The binder covers a largely helical surface of an arthropod protein, sister chromatid cohesion protein PDS5 homolog A-A-like, where aromatic rings and leucines lie among charged side chains.

Target sequence: MGRGDNLTILYPSGCREITEDLSPDELIRRLKTLAHTLQSMGQDDEAYKEYIPLAMHIADEFFLSYSSRDVQLLIACCIADVLRVYAPDAPYKDPQQVKNLFLFLIRQLGGLKDPKDPAFKRYFYLLENLAYVKSFNMCFELEDSQEMCRHPRALHSGGARHL

Starting antibody Fv: VH: EVQLVESGGGLVQPDGSLRLSCAVSGYNSGLVIIYNWIRQTPGKGLEWVASVLLDISKAYNPSVKGRITISRDGSKNTFYLQMNSLRAEDTAVYYCAKWVTGLGAIKIAVWGQGTLVTVSS VL: DIQLTQSPSSLSASVGDRVTITCRASKSVSFFGTSKLNWYQQKPGRAPKLLIYAASKLQSGVPSRFSGSGSGTDFTLTISSLQPEDFATYYCQQNDAPPYTFGQGTKVEIK

Structure prediction before any mutation:
Amino acid sequence: MGRGDNLTILYPSGCREITEDLSPDELIRRLKTLAHTLQSMGQDDEAYKEYIPLAMHIADEFFLSYSSRDVQLLIACCIADVLRVYAPDAPYKDPQQVKNLFLFLIRQLGGLKDPKDPAFKRYFYLLENLAYVKSFNMCFELEDSQEMCRHPRALHSGGARHL
Amino acid sequence: EVQLVESGGGLVQPDGSLRLSCAVSGYNSGLVIIYNWIRQTPGKGLEWVASVLLDISKAYNPSVKGRITISRDGSKNTFYLQMNSLRAEDTAVYYCAKWVTGLGAIKIAVWGQGTLVTVSS
Amino acid sequence: DIQLTQSPSSLSASVGDRVTITCRASKSVSFFGTSKLNWYQQKPGRAPKLLIYAASKLQSGVPSRFSGSGSGTDFTLTISSLQPEDFATYYCQQNDAPPYTFGQGTKVEIK
């Protein structure tokens, strides 16, 4: 397990390396494969521990701030799968990073406002994973995190008390 | 054990209005839940009418757009179907249904017993 | 819109027979390797009951003689040994994209 997320990043079988120098199209292709693979993972006792460096890598600001909406959504889906697999624990320990990740994920849920969006089912998948991990490990690690998890501002910019 | 009970059906004149209610009892918390209205014409198939997710994401069958509104009162475990400008083709048994979803699948689907809406001239 | 077409529209079979019902989607209903295709049983005067979800996963409490298979656009419900209580109409349904749609139904009659 070690302290190193920077020596070697291990990828699941069938997944290619995610790097900053990829074209947007190639990045999307590789992220789709990674998202599909992470979706199939359960909470096996040892397998997910090998991917902590990958979990830290895909949460890098480069990817969270990527200009492409499709890249951001795929990154969000991957992060949500990581959170599901690691629950009730989490690989992300820094409180500021955890807050920033939740805000990033909540912003992505804005796509649920339009059921006709071609990406709607990816936004819905993101919601399903976040609901699974609304357990105490993410919600209790942030100040007011339970309220934030229940009232995603991106979904309710005009709504009052629905949530 | 989850149960759904529809109410509010009945006979209504063309161009009239009717509000259906679905009371939900029993609960599976912590999962993504979609509340639905699905109708069935006597002797014909099933047609999805409307869904609500998180009180803010609503979807409608194009066949009913503009005349029908789904809503939910989260504090009362009840959701509604407001039907306006009713037509003969809206005559059907209306079911409320709760879908509990996870990882892309409907893991639980619970239906009420249905309420008949008859639109007659 | 995703249209679902079932075949046959009706059938008659004897107790103990193997029954196969097909459902074809006009577009793939797969997302991240999950087929969002479900099967319901409806008896006269009753609400539909979920039998199979995600194409092949058996709902709790449903007898093991029911099974589902398929992926992409082609799906099958199988009853391995038909029982008298299996007289019903069977519907496939997709939950991949709104408008969520149902097949037209297959009526199974016991001889």

All structures and outcomes here are computed rather than measured, with each replacement judged by how a prediction model rates the interface. Binder residues are marked HC (heavy chain) or LC (light chain) and numbered sequentially along each chain; unmarked residues are the target's. The baseline is the best design so far.

## LC position 32

Problem: What does LC Phe32→Met do in CDR-L1?

Solution: It ranks better and becomes the baseline. Phenylalanine lay against Gln39, Arg122 and Tyr125, with a backbone hydrogen bond to Gln39. In a shifted pose, methionine trades that bond and Arg122 for Ala35 and His36, perhaps because a flexible chain follows this surface more closely.

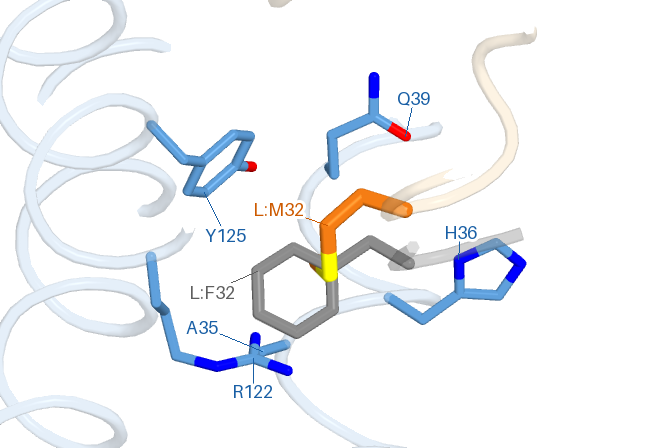
LC Phe32→Met near Ala35, His36, Gln39 and Tyr125, with the old side chain gray, the new orange and target residues blue. Each close-up shows one of several predicted models, with close polar atoms joined by dashes; the description keeps to bonds found in a majority of the models.

## HC 30 and LC 96

Problem: How does HC Gly30→Gln fare with LC Asp96→Lys?

Solution: The pair ranks far worse. Glycine grazed Ala131 and Asn137, and aspartate formed a salt bridge with Lys121. The variant cannot be placed reliably; repulsion between lysines is plausible, but either replacement could be responsible.

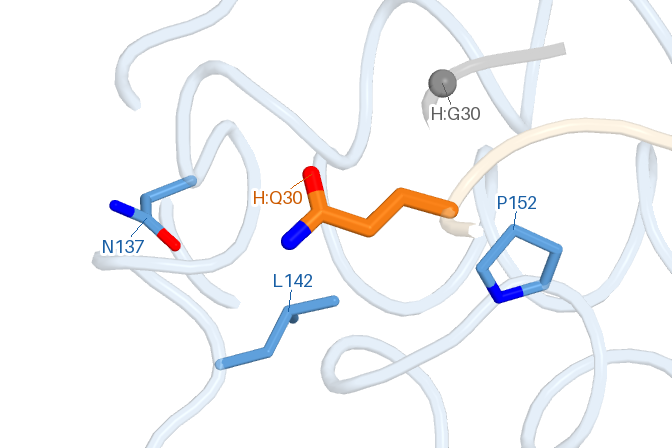
HC Gly30→Gln with Asn137, Leu142 and Pro152.

## HC position 28

Problem: What follows from HC Asn28→Thr in CDR-H1?

Solution: The ranking hardly moves, so the baseline stays. Asparagine only brushed Glu143 and threonine finds no lasting partner, suggesting a peripheral position.

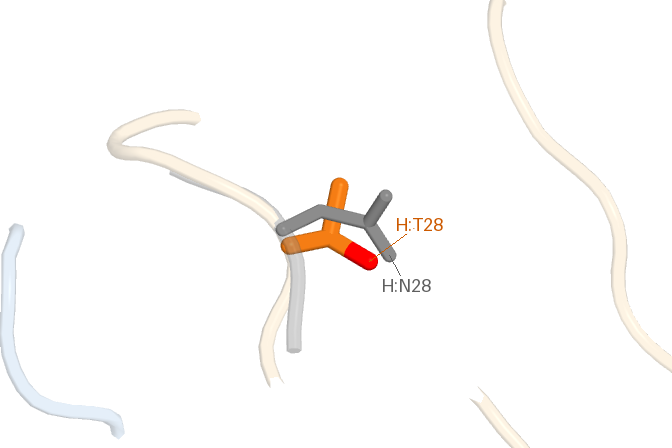
HC Asn28→Thr, with no target residue near enough to draw.

## HC positions 101 and 103

Problem: What if CDR-H3 takes HC Thr101→Tyr and HC Leu103→Tyr?

Solution: Predicted binding is about the same, and neither is kept. HC Tyr101 still meets Phe124 but lacks threonine's hydrogen bond to Glu128, while HC Tyr103 loses leucine's contact with Tyr132. The HC Gly102 backbone also releases Glu128. Why these losses cost so little is unclear.

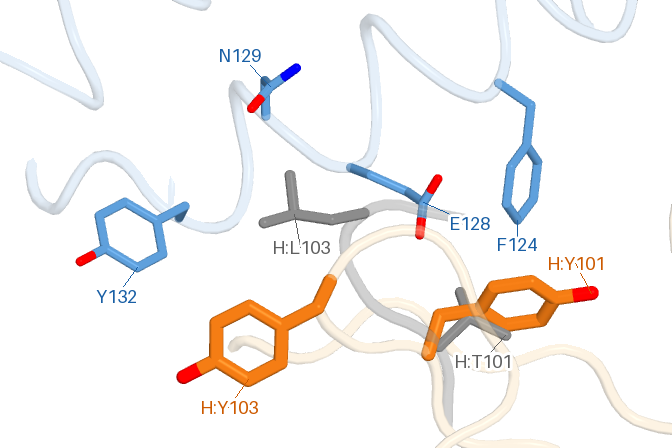
HC Thr101→Tyr and HC Leu103→Tyr with Phe124, Glu128 and Tyr132.

## LC position 96

Problem: How does LC Asp96→Glu in CDR-L3 compare?

Solution: It is expected to reduce affinity sharply. Glutamate preserves the salt bridge to Lys121, but the pose moves and LC Phe31 leaves Tyr125, while backbone hydrogen bonds form to Glu128 and Gln39. Side-chain length may matter, though the contacts do not explain so large a drop.

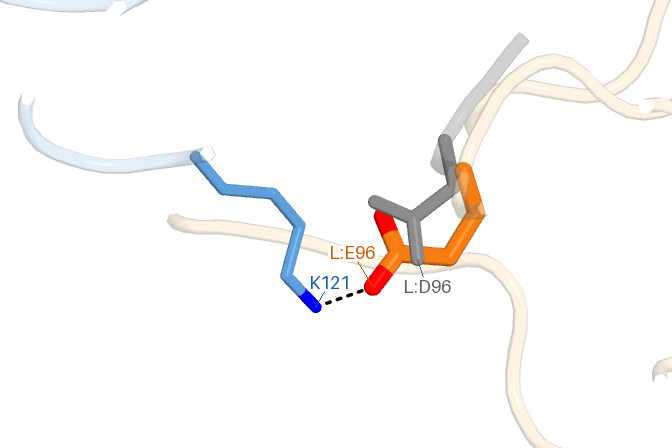
LC Asp96→Glu beside Lys121.

## HC position 32

Problem: What is the effect of HC Val32→Tyr in CDR-H1?

Solution: By the model, this variant is far less likely to bind. Valine nestled against Phe124, Leu127 and Glu128, whereas tyrosine yields no dependable pose. Its ring is probably too large for that space.

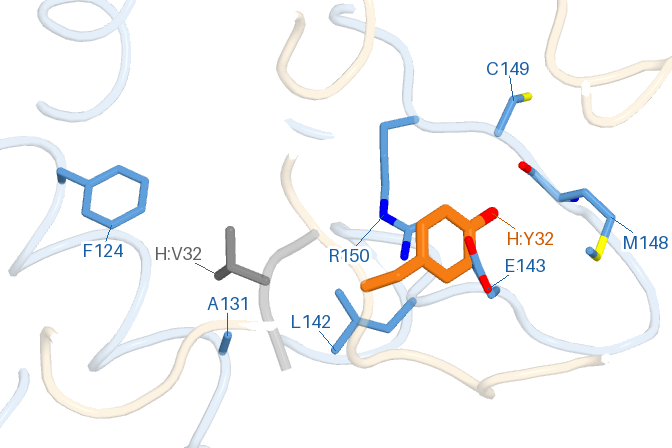
HC Val32→Tyr laid onto the earlier pose, with Phe124, Ala131, Leu142 and Met148.

## HC positions 103 and 104

Problem: What comes of HC Leu103→Ile with HC Gly104→Leu?

Solution: The variant is predicted to bind more tightly, and both replacements are carried forward. Where leucine rested on Tyr132, HC Ile103 also reaches Arg84, Tyr125, Glu128 and Asn129. HC Leu104 keeps glycine's backbone hydrogen bond to Glu128 and adds packing against Gln39 and Tyr125. Together, the broader contacts seem to outweigh a lost bond from the HC Gly102 backbone to Glu128.

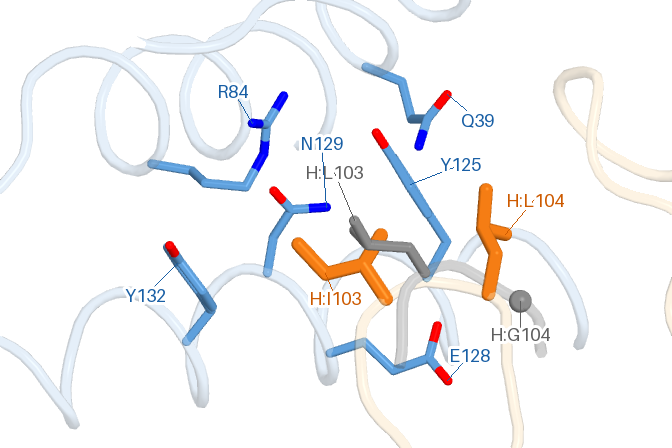
HC Leu103→Ile and HC Gly104→Leu with Gln39, Arg84, Tyr125, Glu128 and Tyr132.

## HC positions 102 and 104

Problem: How do HC Gly102→Val and HC Leu104→Phe fare?

Solution: They rank far worse. Valine, like glycine, merely skims Glu128, and phenylalanine holds Tyr125 but loses Gln39. HC Ile103 gains a backbone bond to Glu128 yet leaves Arg84 and Tyr132, and LC Met32 leaves Tyr125. The combined bulk may unseat the loop.

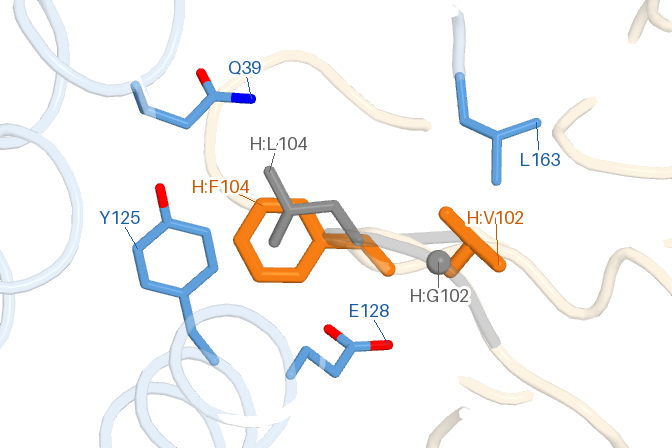
HC Gly102→Val and HC Leu104→Phe with Gln39, Tyr125 and Glu128.

## HC position 29

Problem: What does HC Ser29→Trp do in CDR-H1?

Solution: Expected affinity is essentially unchanged, so serine stays. Serine grazed Arg161, while tryptophan leans on His162, an outlying contact that apparently adds little.

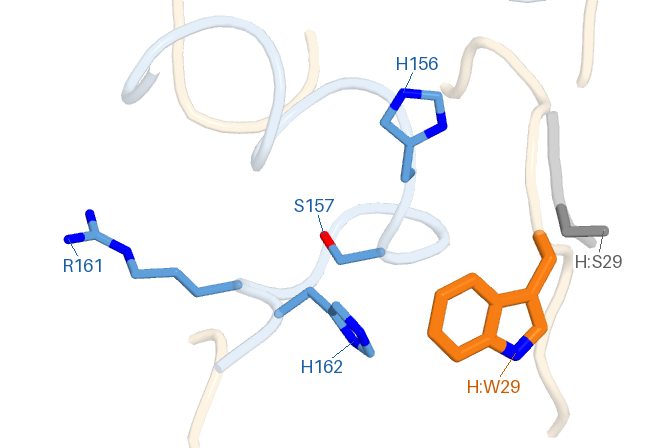
HC Ser29→Trp with His156, Arg161 and His162.

## HC 55 and LC 98

Problem: What happens with HC Asp55→Glu and LC Pro98→Tyr?

Solution: The pair is expected to enhance affinity and joins the baseline. In CDR-L3, proline scarcely reached Pro115, whereas tyrosine lies against both Pro115 and Phe120. In CDR-H2, aspartate had no steady partner and glutamate just reaches Arg150, while neighbouring residues lose some packing with Leu112 and Lys113. The new ring contacts may help, but neither replacement is tested alone.

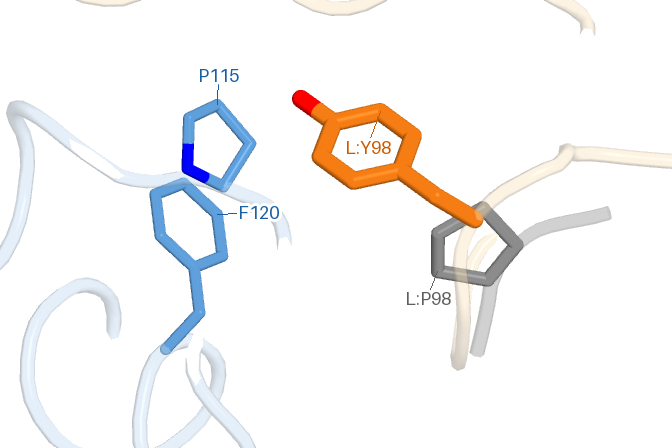
LC Pro98→Tyr with Pro115 and Phe120.

## HC 105 and LC 34

Problem: Where do HC Ala105→Arg and LC Thr34→Val leave the design?

Solution: It ranks about level, and neither is adopted. Arginine, like alanine, only brushes Glu128; valine grazes Gln39 where threonine had no stable contact. Packing gained elsewhere with Tyr132, Leu112 and Lys113 may offset LC Tyr98 slipping off Phe120.

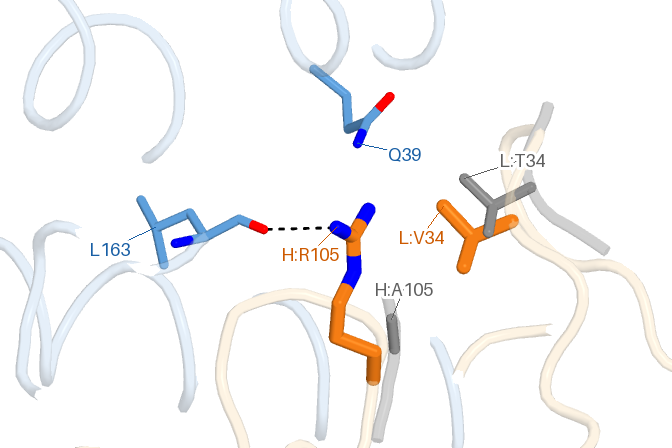
HC Ala105→Arg and LC Thr34→Val with Gln39 and Leu163.

## HC 29 and LC 34

Problem: What if HC Ser29→Phe accompanies LC Thr34→Val?

Solution: Modelled binding is much the same, leaving the baseline in place. Neither original residue steadily engaged the target, and the new ones only skim Glu143 and Gln39 respectively, probably burying little surface.

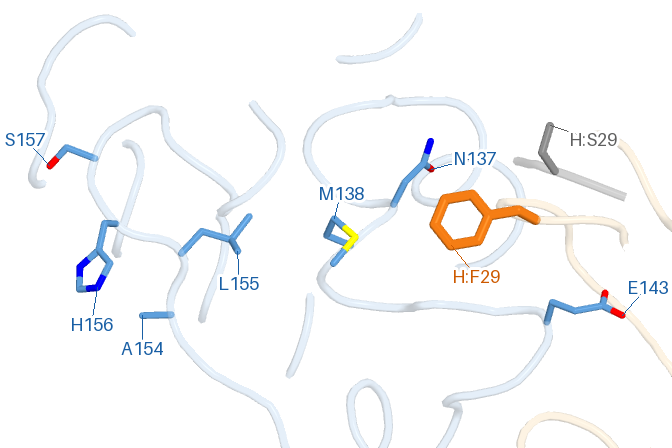
HC Ser29→Phe with Asn137, Glu143 and His156.

## HC 55 and LC 32

Problem: How do HC Glu55→Asn and LC Met32→His compare with the baseline?

Solution: This variant is predicted to bind more weakly. Asparagine swaps a faint contact with Arg150 for one with Glu143. Histidine retains Ala35 and His36 and hydrogen-bonds to Arg122, but gives up Gln39 and Tyr125. The polar bond may not repay the lost packing, though the two replacements' effects cannot be separated.

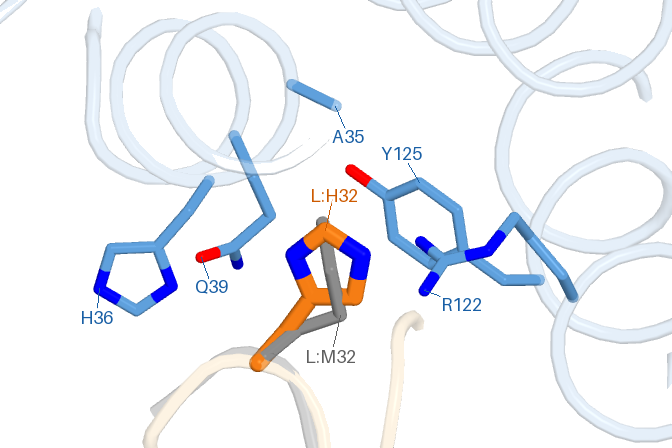
LC Met32→His with Ala35, His36, Gln39, Arg122 and Tyr125.

## HC position 104

Problem: What results from HC Leu104→Thr?

Solution: The model finds it less likely to bind. Threonine keeps Tyr125 and the backbone bond to Glu128 but misses Gln39, and HC Thr101 comes off Phe124. A shorter, more polar side chain seems to fill this site less well.

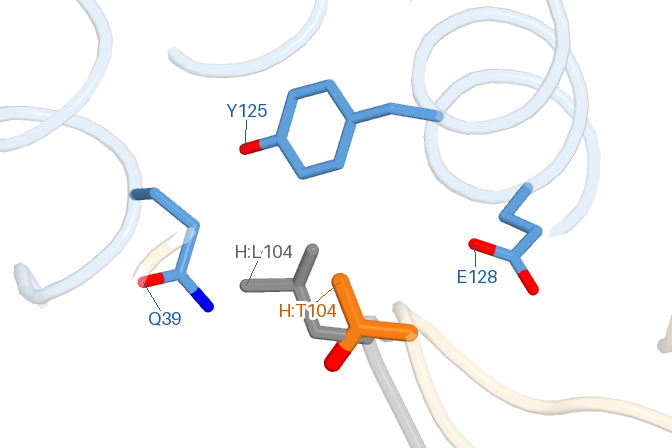
HC Leu104→Thr with Gln39, Tyr125 and Glu128.

## LC position 34

Problem: What does LC Thr34→Val do alone?

Solution: It ranks about the same and is set aside. Exchanging threonine's hydroxyl for a methyl gives this previously unengaged CDR-L1 position just a glancing contact with Gln39.

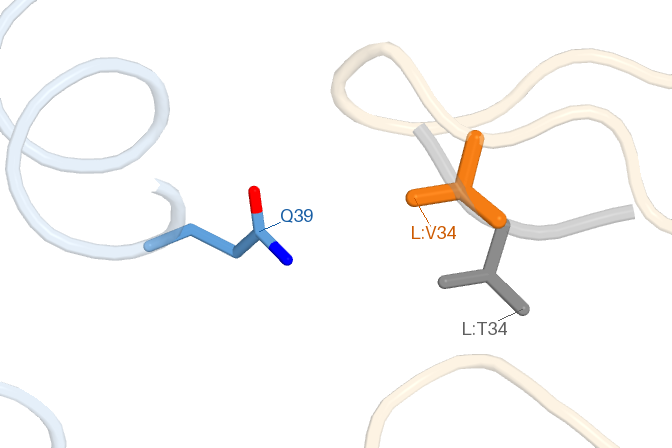
LC Thr34→Val beside Gln39.

## HC positions 35 and 102

Problem: What about HC Tyr35→Arg with HC Gly102→Asp?

Solution: Predicted affinity holds steady, as does the baseline. Arginine forms a salt bridge with Asp144 where tyrosine had no regular partner. Aspartate packs against and hydrogen-bonds to Tyr132, where glycine only brushed Glu128. The cost of stripping water from these charges may cancel the gains.

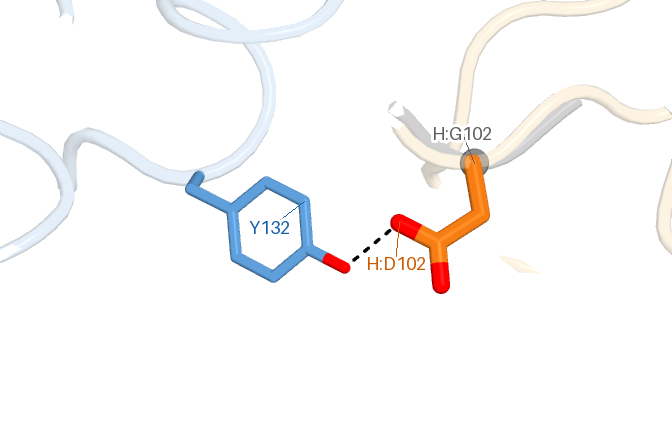
HC Gly102→Asp beside Tyr132.

## What the target wants

The best design overall combines HC Asp55→Glu, HC Leu103→Ile, HC Gly104→Leu, LC Phe32→Met and LC Pro98→Tyr. It ranks far better than the start, with a confidently predicted interface.

Final sequence: VH: EVQLVESGGGLVQPDGSLRLSCAVSGYNSGLVIIYNWIRQTPGKGLEWVASVLLEISKAYNPSVKGRITISRDGSKNTFYLQMNSLRAEDTAVYYCAKWVTGILAIKIAVWGQGTLVTVSS VL: DIQLTQSPSSLSASVGDRVTITCRASKSVSFMGTSKLNWYQQKPGRAPKLLIYAASKLQSGVPSRFSGSGSGTDFTLTISSLQPEDFATYYCQQNDAYPYTFGQGTKVEIK

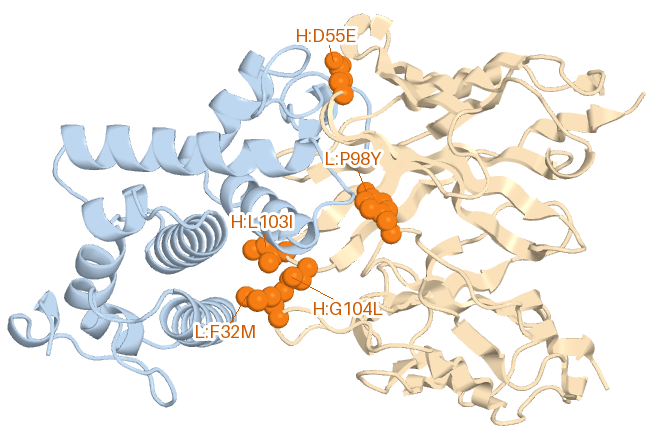
The final complex, with the target pale blue, the binder pale orange and side chains that differ from the start as orange spheres.

The predictions favor aliphatic side chains over the hydrophobic patch of Leu112, Phe124 and Leu127, supplied by HC Val32, HC Ile34, HC Leu53 and HC Leu54. In CDR-H3, they favor HC Ile103 paired with HC Leu104 around Tyr125, with hydrogen bonds to Glu128 from HC Thr101 and the HC Leu104 backbone. On the light chain, they favor flexible, nonpolar LC Met32 beside aromatic LC Phe31, and short, acidic LC Asp96 at Lys121. The LC Tyr98 ring over Pro115 and Phe120 is favored in company with HC Glu55.

They argue against a large ring at HC 32, a longer acid at LC 96, threonine at HC 104, and enlarging HC 102 and HC 104 together. Charge reversal at LC 96 and histidine at LC 32 are also suspect, though each appears only in a pair. The replacements tried at the fringe, at HC 28, HC 29 and LC 34, offer little predicted gain.